# Substitutions in a nanobody against a zinc uptake regulator

The target is the zinc uptake regulator of an unclassified Candidatus Tokpelaia, possibly a single domain of it.

Target sequence: MKLTSKQDSVLSLLLQEKKTLSAYTILERLRHQGFRAPLQVYRVLDKLIELGLVHRLESMNSFIACSYPQFENHTLIAFTICKHCENITEFHNKILNEELNKYMQTIHFQEEGTKLEIRGTCALCQKRQVIS

Starting nanobody, numbered sequentially along the chain: QVQLQESGGGLVQPGGSLRLSCAASGRIVDILLSSWFRQAPGKEREFVATAYWSGDSTFYADSVQGRFTVSRDNAKNTVYLQMNSLKPEDTAVYYCAIRALLRDGTASQYWGQGTQVTVSS

Here is the predicted structure of the unmutated complex.
């Protein structure tokens, strides 16, 4: 069972754009490929997320293709979001993940997944602020 | 059962090139993405590159951008890592990993055993 044509279309769009897209933007872009309603887009996105190919950014209610595939269970999924240019960077930090897991153990909390979204100003935008 | 076989590692001079291969065998419906990782002695395993089998999109770590290239041969279920302009700091065990689509519609992750790359200064 391969990815369906609709699943491939959504994934390819997200990979090509290299930025987050909302479900409504995805629908608009792919309407001519048989997408007619937001529910169809959400079903495809849910499957792509289940397969670990797409991430949902909760703070932006939008979706981005996975750049750092997670091959370990209970892995921290982390992003920086520049508030000026909206550049999004997925990152992985094993030490941070391990420290978080240690703390969960001390409070006896059974963690089932962690998503970290950090808003701020990227290096390029910081340079632009200093110059101006 | 899915198995990954890495090959192509070895000793190379700085500035040289190597091509690593990772062949997948077993009961796979499809390979969704593949990644390369490396681990130098005494250091944490780090990400090197990812390739999607759909859409031909690739992602690289900053330290290898412009020097390394991921490619694939879908007919052979094989992923390649072309490493150019090698530096002593590229010395590591390189691991291949895949996310494979299974018959029940779920995905599973698989790792190779690693291949040594040594760049002598």
């Amino acid at each position: 069972m391969k990815l369906t044509s609709k699943q491939d279309s959504v994934l390819s769009l997200l990979l090509q754009e290299k930025k987050t897209l909302s479900a409504y933007t995805i629908l608009e872009r792919l309407r001519h490929q048989g997408f007619r309603a937001p529910l169809q887009v959400y079903r495809v996105l849910d499957k792509l997320i289940e397969l670990g190919l797409v991430h949902r950014l909760e703070s932006m209610n939008s979706f981005i293709a996975c750049s750092y595939p997670q091959f370990e269970n209970h892995t921290l999924i982390a992003f920086t979001i520049c508030k000026h240019c909206e550049n999004i960077t997925e990152f992985h930090n094993k030490i941070l993940n391990e420290e978080l897991n240690k703390y969960m153990q001390t409070i006896h909390f059974q963690e089932e997944g962690t998503k970290l979204e950090i808003r701020g100003t990227c290096a390029l935008c910081q340079k632009r602020q200093v110059i101006s | 059962q899915v198995q990954l076989q890495e090959s192509g590692g070895g000793l190379v001079q700085p500035g040289g090139s190597l091509r690593l291969s990772c062949a997948a065998s077993g009961r796979i419906v499809d390979i969704l993405l593949s990644s390369w990782f490396r681990q130098a002695p005494g250091k944490e395993r780090e990400f090197v590159a990812t390739a999607y089998w759909s859409g031909d999109s690739t992602f690289y770590a900053d330290s290898v951008q412009g020097r390394f290239t991921v490619s694939r041969d879908n007919a052979k279920n094989t992923v390649y890592l072309q490493m150019n302009s090698l530096k002593p700091e590229d010395t590591a065990v390189y691991y291949c990993a895949i996310r494979a689509l299974l018959r029940d519609g779920t995905a599973s992750q698989y790792w190779g055993q690693g291949t040594q790359v040594t760049v002598s200064s």

Every structure and binding outcome described here is predicted by computer, and none is measured.

1. The first step combines Tyr52His in CDR2 with Arg99Tyr and Leu101Phe in CDR3, and is predicted to weaken binding greatly. In the parent, the best design so far, Tyr52 lies against target Leu11, Leu15 and Leu53 and hydrogen-bonds to the backbone of Leu53 and Cys66. Binder Arg99 bonds to the backbone of target Gly52 and Gln70, while binder Leu101 only grazes the surface. The variant has no reliable pose. Two hydrogen-bonding side chains are replaced at once, so the loss cannot be assigned to one substitution.

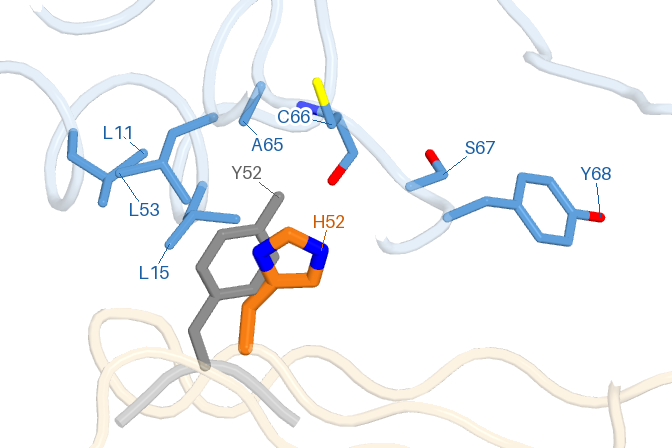
Tyr52His near target Leu11, Leu15, Leu53 and Cys66, with the old side chain gray, the new one orange and target residues blue. These views use one predicted model apiece and draw its polar contacts as dashes; the text counts only contacts that most of the models share.

2. Ser35Asn, in CDR1, brings a large predicted loss. The parent's serine touches target Phe71, a ring also contacted by binder Leu33, Phe37, Ala97, Gln109 and Trp111. With asparagine, the model cannot place the nanobody with confidence. A larger polar group probably fits poorly in this crowded, mostly nonpolar pocket.

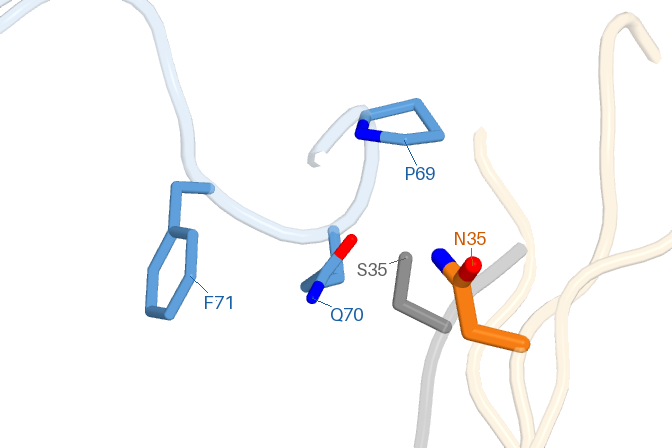
Ser35Asn beside target Pro69, Gln70 and Phe71.

3. With Tyr52Met in CDR2, the modelled interaction gets weaker, and no dependable pose emerges. Methionine is hydrophobic enough for the target's leucines, but it is flexible and has neither a ring nor a hydroxyl. Hydrophobicity alone seems insufficient here.

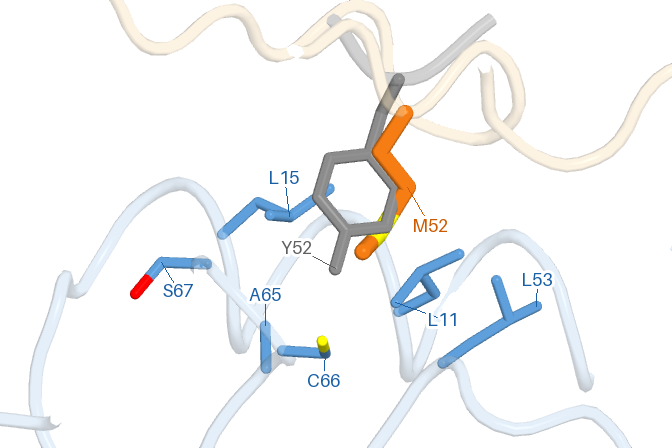
Tyr52Met with target Leu11, Leu15, Leu53 and Cys66.

4. Ser35Glu is expected to reduce affinity. The CDR1 glutamate keeps the contact with target Phe71 and also reaches Pro69, and binder Ser54 picks up target Leu11 and Ser12. However, binder Tyr52 loses its bond to target Leu53, and binder Phe59 leaves target Ser67. Placing a charge against nonpolar rings may cost more than the new contacts return. Both replacements for Ser35 are larger and both lose, though size does not explain why asparagine fares worse.

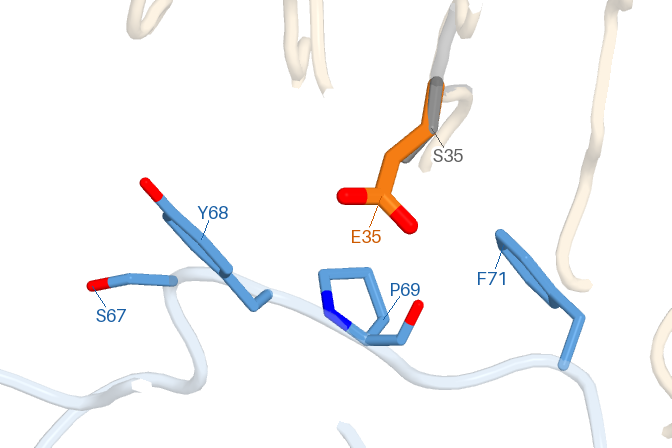
Ser35Glu among target Ser67, Tyr68, Pro69 and Phe71.

5. Leu33Val in CDR1, Ser54Ile in CDR2 and Arg103Asp in CDR3 together give a predicted loss. The parent's Leu33 spans target Leu53, Pro69 and Phe71, and its Ser54 hydrogen-bonds to target Asp8. Neither replacement holds a stable contact, and position 103 has none before or after. The nanobody shifts, separating its Tyr52 from target Leu11 and its Ala97 from target Phe71. Valine's shorter reach and isoleucine's lack of a hydroxyl are both plausible causes.

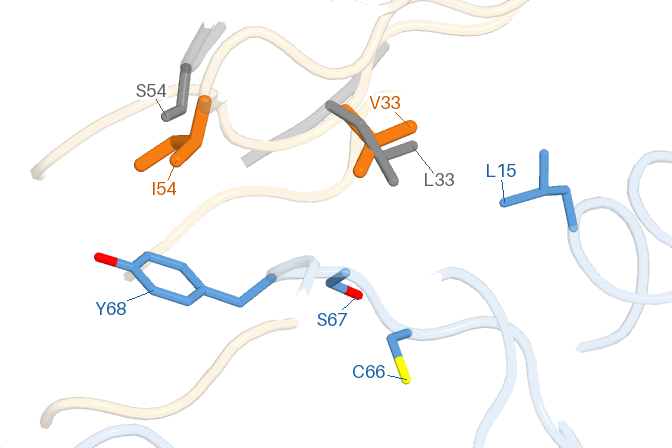
Ser54Ile and Leu33Val near target Leu15, Cys66, Ser67 and Tyr68, with the old binder superimposed on the new pose.

6. Tyr52Asp is predicted to weaken binding sharply. The variant's position on the target is uncertain. Aspartate is probably too short to reproduce the CDR2 tyrosine's backbone bonds, and it would bring a charge to a patch of target leucines that offers no compensation for the water it sheds.

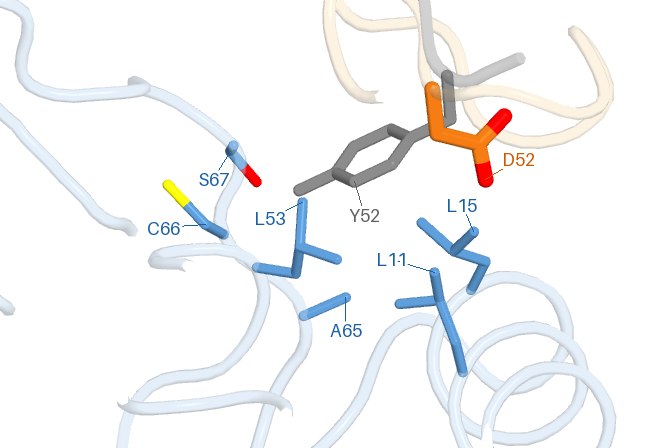
Tyr52Asp, superimposed on the parent's pose, with target Leu11, Leu15, Leu53 and Cys66.

7. When Leu33Tyr in CDR1 joins Arg103Phe and Gly105Ile in CDR3, the modelled interaction gets much weaker. No trustworthy pose remains. Tyrosine may overfill the space that leucine occupies beside target Pro69 and Phe71. Binder Gly105 bonds through its backbone to target Lys47, and branched isoleucine may resist the loop shape this requires. Binder Arg103 has no lasting contact to lose, but this step cannot separate the three effects.

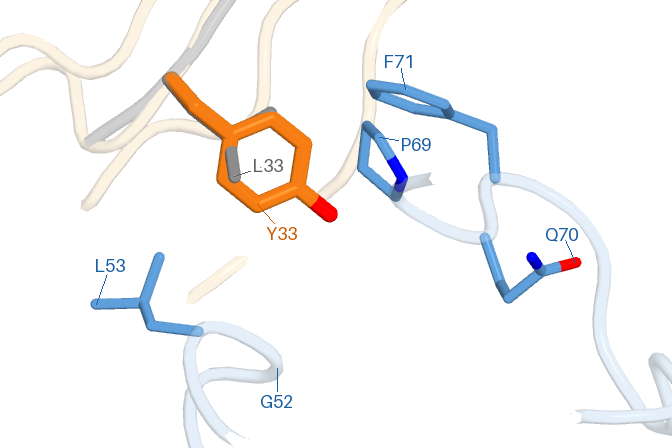
Leu33Tyr, superimposed on the parent's pose, beside target Leu53, Pro69 and Phe71.

8. Tyr52Ala is expected to reduce affinity, and leaves the pose unresolved. A methyl group at this CDR2 position can neither cover three target leucines nor reach their neighboring backbone. Since alanine adds no bulk or charge, the result suggests that tyrosine itself contributes to the interface.

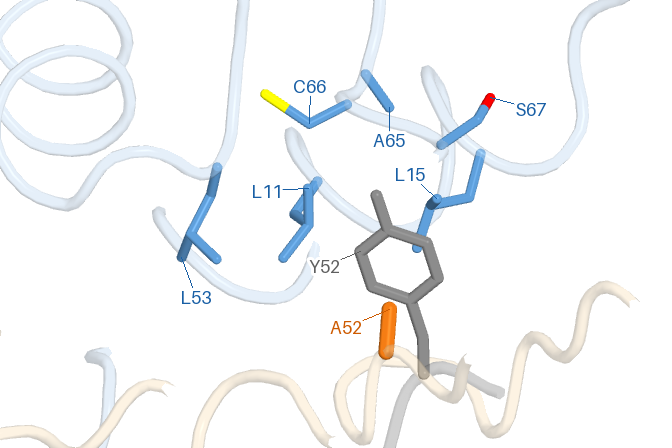
Tyr52Ala facing target Leu11, Leu15, Leu53 and Cys66.

9. For Phe59Ile, in CDR2, the prediction is weaker binding. Phenylalanine touches both Leu15 and Ser67 of the target, whereas isoleucine retains only Ser67. Binder Tyr52 also loses its bond to target Leu53. The ring appears to supply a reach that the compact, branched side chain lacks.

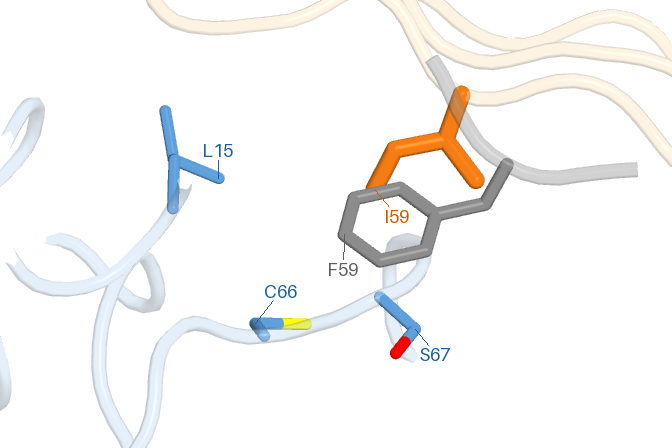
Phe59Ile with target Leu15, Cys66 and Ser67.

10. Val29Asp, in CDR1, is predicted to strengthen binding. Valine rests on target Met1, which aspartate only brushes, so direct contact does not explain the gain. Elsewhere, binder Ser54 meets target Leu11, and binder Arg99 adds contact with target Phe71 and a bond to the backbone of Leu51. Binder Ala107 leaves target Leu51, and binder Tyr52 gives up its bond to target Leu53, which is evidently dispensable. Aspartate may simply suit a fairly exposed position or let the loops settle differently. This variant becomes the parent.

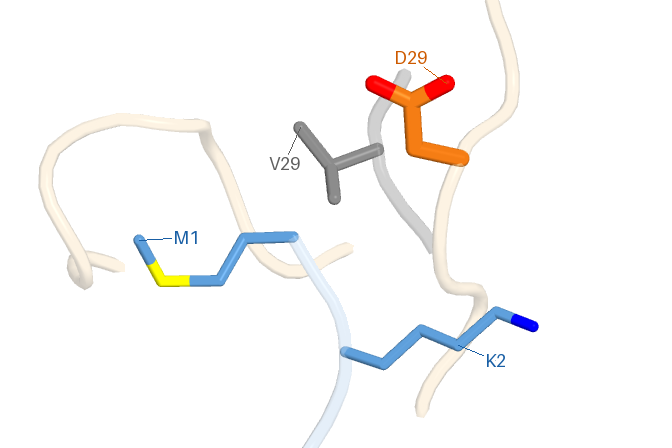
Val29Asp beside target Met1 and Lys2.

11. Ser57Ala in CDR2, with Ser108Lys and Gln109Asp in CDR3, is expected to enhance affinity. Alanine keeps serine's contact with target Leu15 and may better match that nonpolar partner. Position 108 makes no persistent contact with either side chain. Asp109 stays against target Phe71 but lacks the backbone hydrogen bond that glutamine makes in the parent. An unfavorable approach between binder Glu44 and target Glu98 also disappears. No substitution can be credited from this step alone, and all three pass into the new parent.

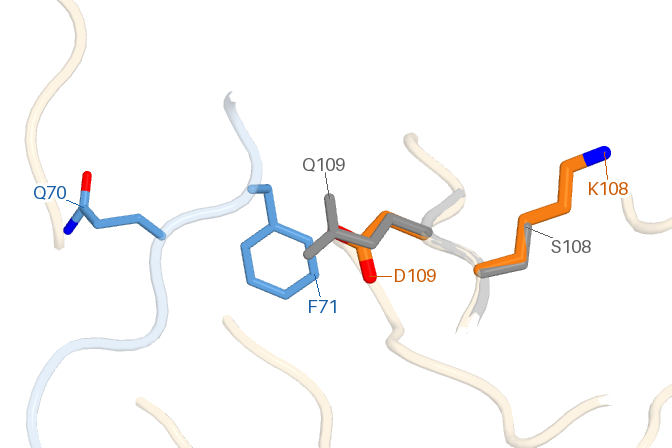
Gln109Asp and Ser108Lys near target Gln70 and Phe71.

12. With Tyr52Val, the modelled interaction gets weaker. The CDR2 valine holds target Leu15 but gives up Leu11, Leu53 and the bond to Cys66. Binder Asp29, Leu32 and Ala107 gain contacts, while binder Glu44 and Leu101 stop pressing against target Lys94 and Leu3, respectively. As with the other replacements, the likely shortfall is tyrosine's combination of a broad ring and a hydroxyl.

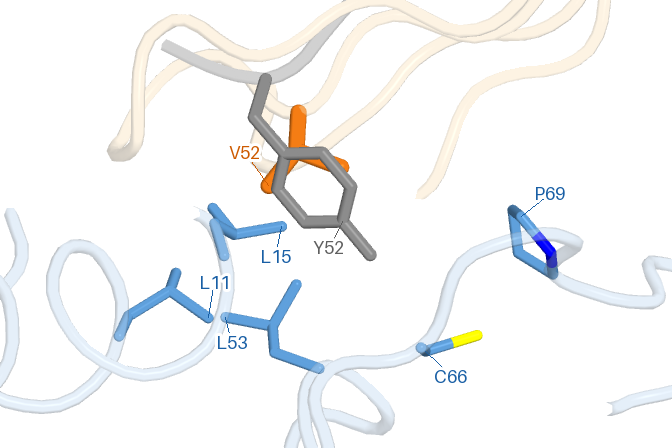
Tyr52Val with target Leu11, Leu15, Leu53 and Cys66.

13. Ile28Thr in CDR1, with Ser54Thr and Gly55Ala in CDR2, leaves predicted binding essentially unchanged. Position 28 stays clear of the target, and position 55 only skims it. Thr54 trades the bond to target Asp8 and contact with Leu11 for contact with Leu3, while binder Tyr52 loses touch with target Leu53. The changes may be minor or may offset one another, and the parent is retained.

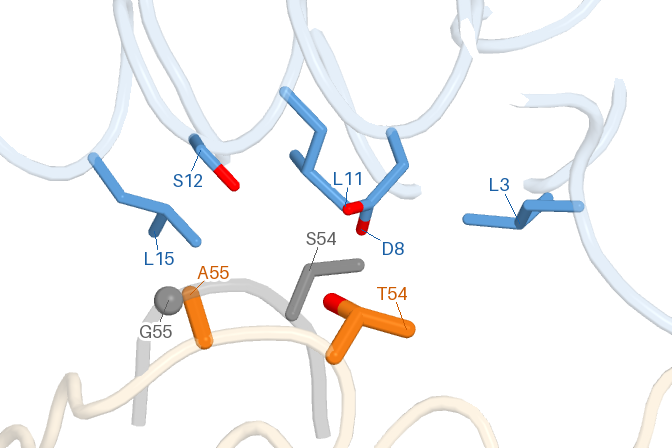
Ser54Thr and Gly55Ala near target Leu3, Asp8, Leu11, Ser12 and Leu15.

14. Asp30Gly in CDR1, Ser54Thr in CDR2 and Arg103Asp in CDR3 make little difference to expected affinity. Glycine gives up aspartate's close contact with target Met1 and Lys2, including a bond to the Lys2 backbone. This time Thr54 preserves the contacts with target Asp8 and Leu11 and adds Ser12. Position 103 grazes target Met1 with either charge. Contacts at the target's N-terminus seem to matter little, unless threonine masks their loss. The parent stays.

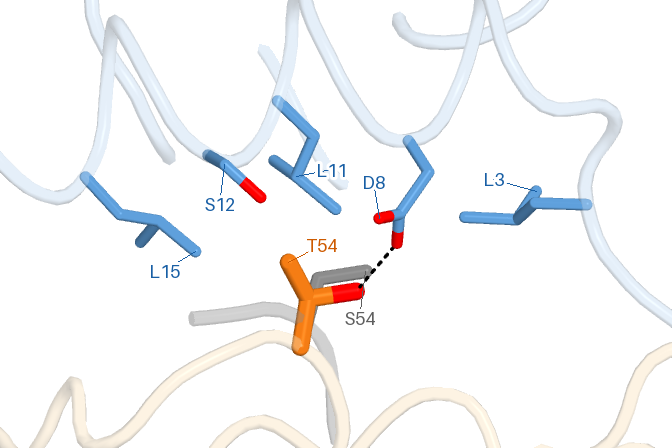
Ser54Thr with target Asp8, Leu11 and Ser12.

15. Asp109Gln, which restores the original CDR3 residue, is predicted to weaken binding. Both side chains lie against target Phe71, so the contacts offer no explanation. The reversal does isolate position 109: aspartate is preferred in this background and probably contributes to the gain in step 11.

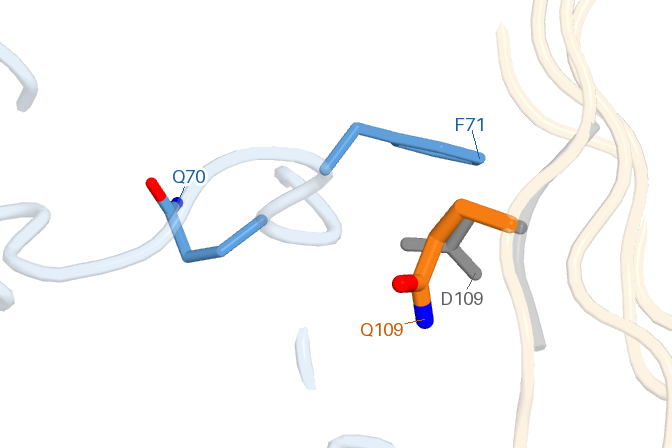
Asp109Gln beside target Gln70 and Phe71.

The best design overall is the parent established in step 11, carrying Val29Asp, Ser57Ala, Ser108Lys and Gln109Asp. Its interface is modelled with confidence, and it is predicted to bind much more strongly than the starting nanobody.

Final sequence: QVQLQESGGGLVQPGGSLRLSCAASGRIDDILLSSWFRQAPGKEREFVATAYWSGDATFYADSVQGRFTVSRDNAKNTVYLQMNSLKPEDTAVYYCAIRALLRDGTAKDYWGQGTQVTVSS

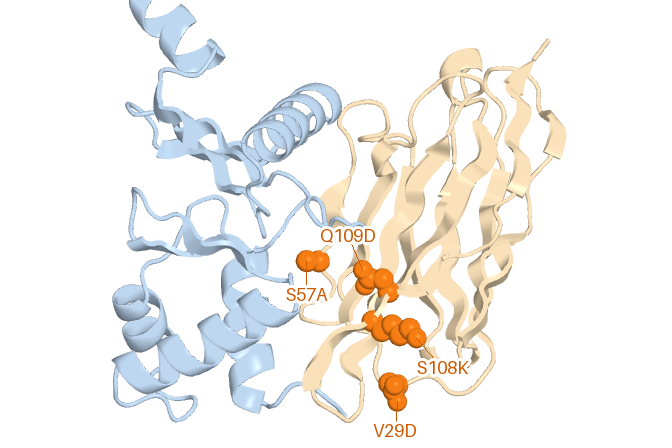
The final complex, with the target pale blue, the binder pale orange and side chains that differ from the start as orange spheres.

The predictions favor a binder that covers two largely nonpolar patches. Target Leu11, Leu15 and Leu53 are best served by tyrosine at binder position 52, which also bonds to the target's Cys66 backbone, supported by phenylalanine at 59. Target Pro69 and Phe71 suit a close-fitting pocket with a small serine at binder position 35 and probably leucine at 33. Framework Phe37 and Trp111 complete that pocket, although neither is varied here.

Around these patches, the predictions favor aspartate at binder positions 29 and 109 and tolerate serine or threonine at 54. The final model also pairs binder Glu44 and Arg45 with target Lys94 and Glu72, and binder Arg99 and Gly105 with target Gly52, Gln70 and Lys47, but no step tests these positions singly. The changes to avoid are replacing the rings at 52 or 59 with smaller or nonaromatic side chains, and putting larger polar or charged groups at 35.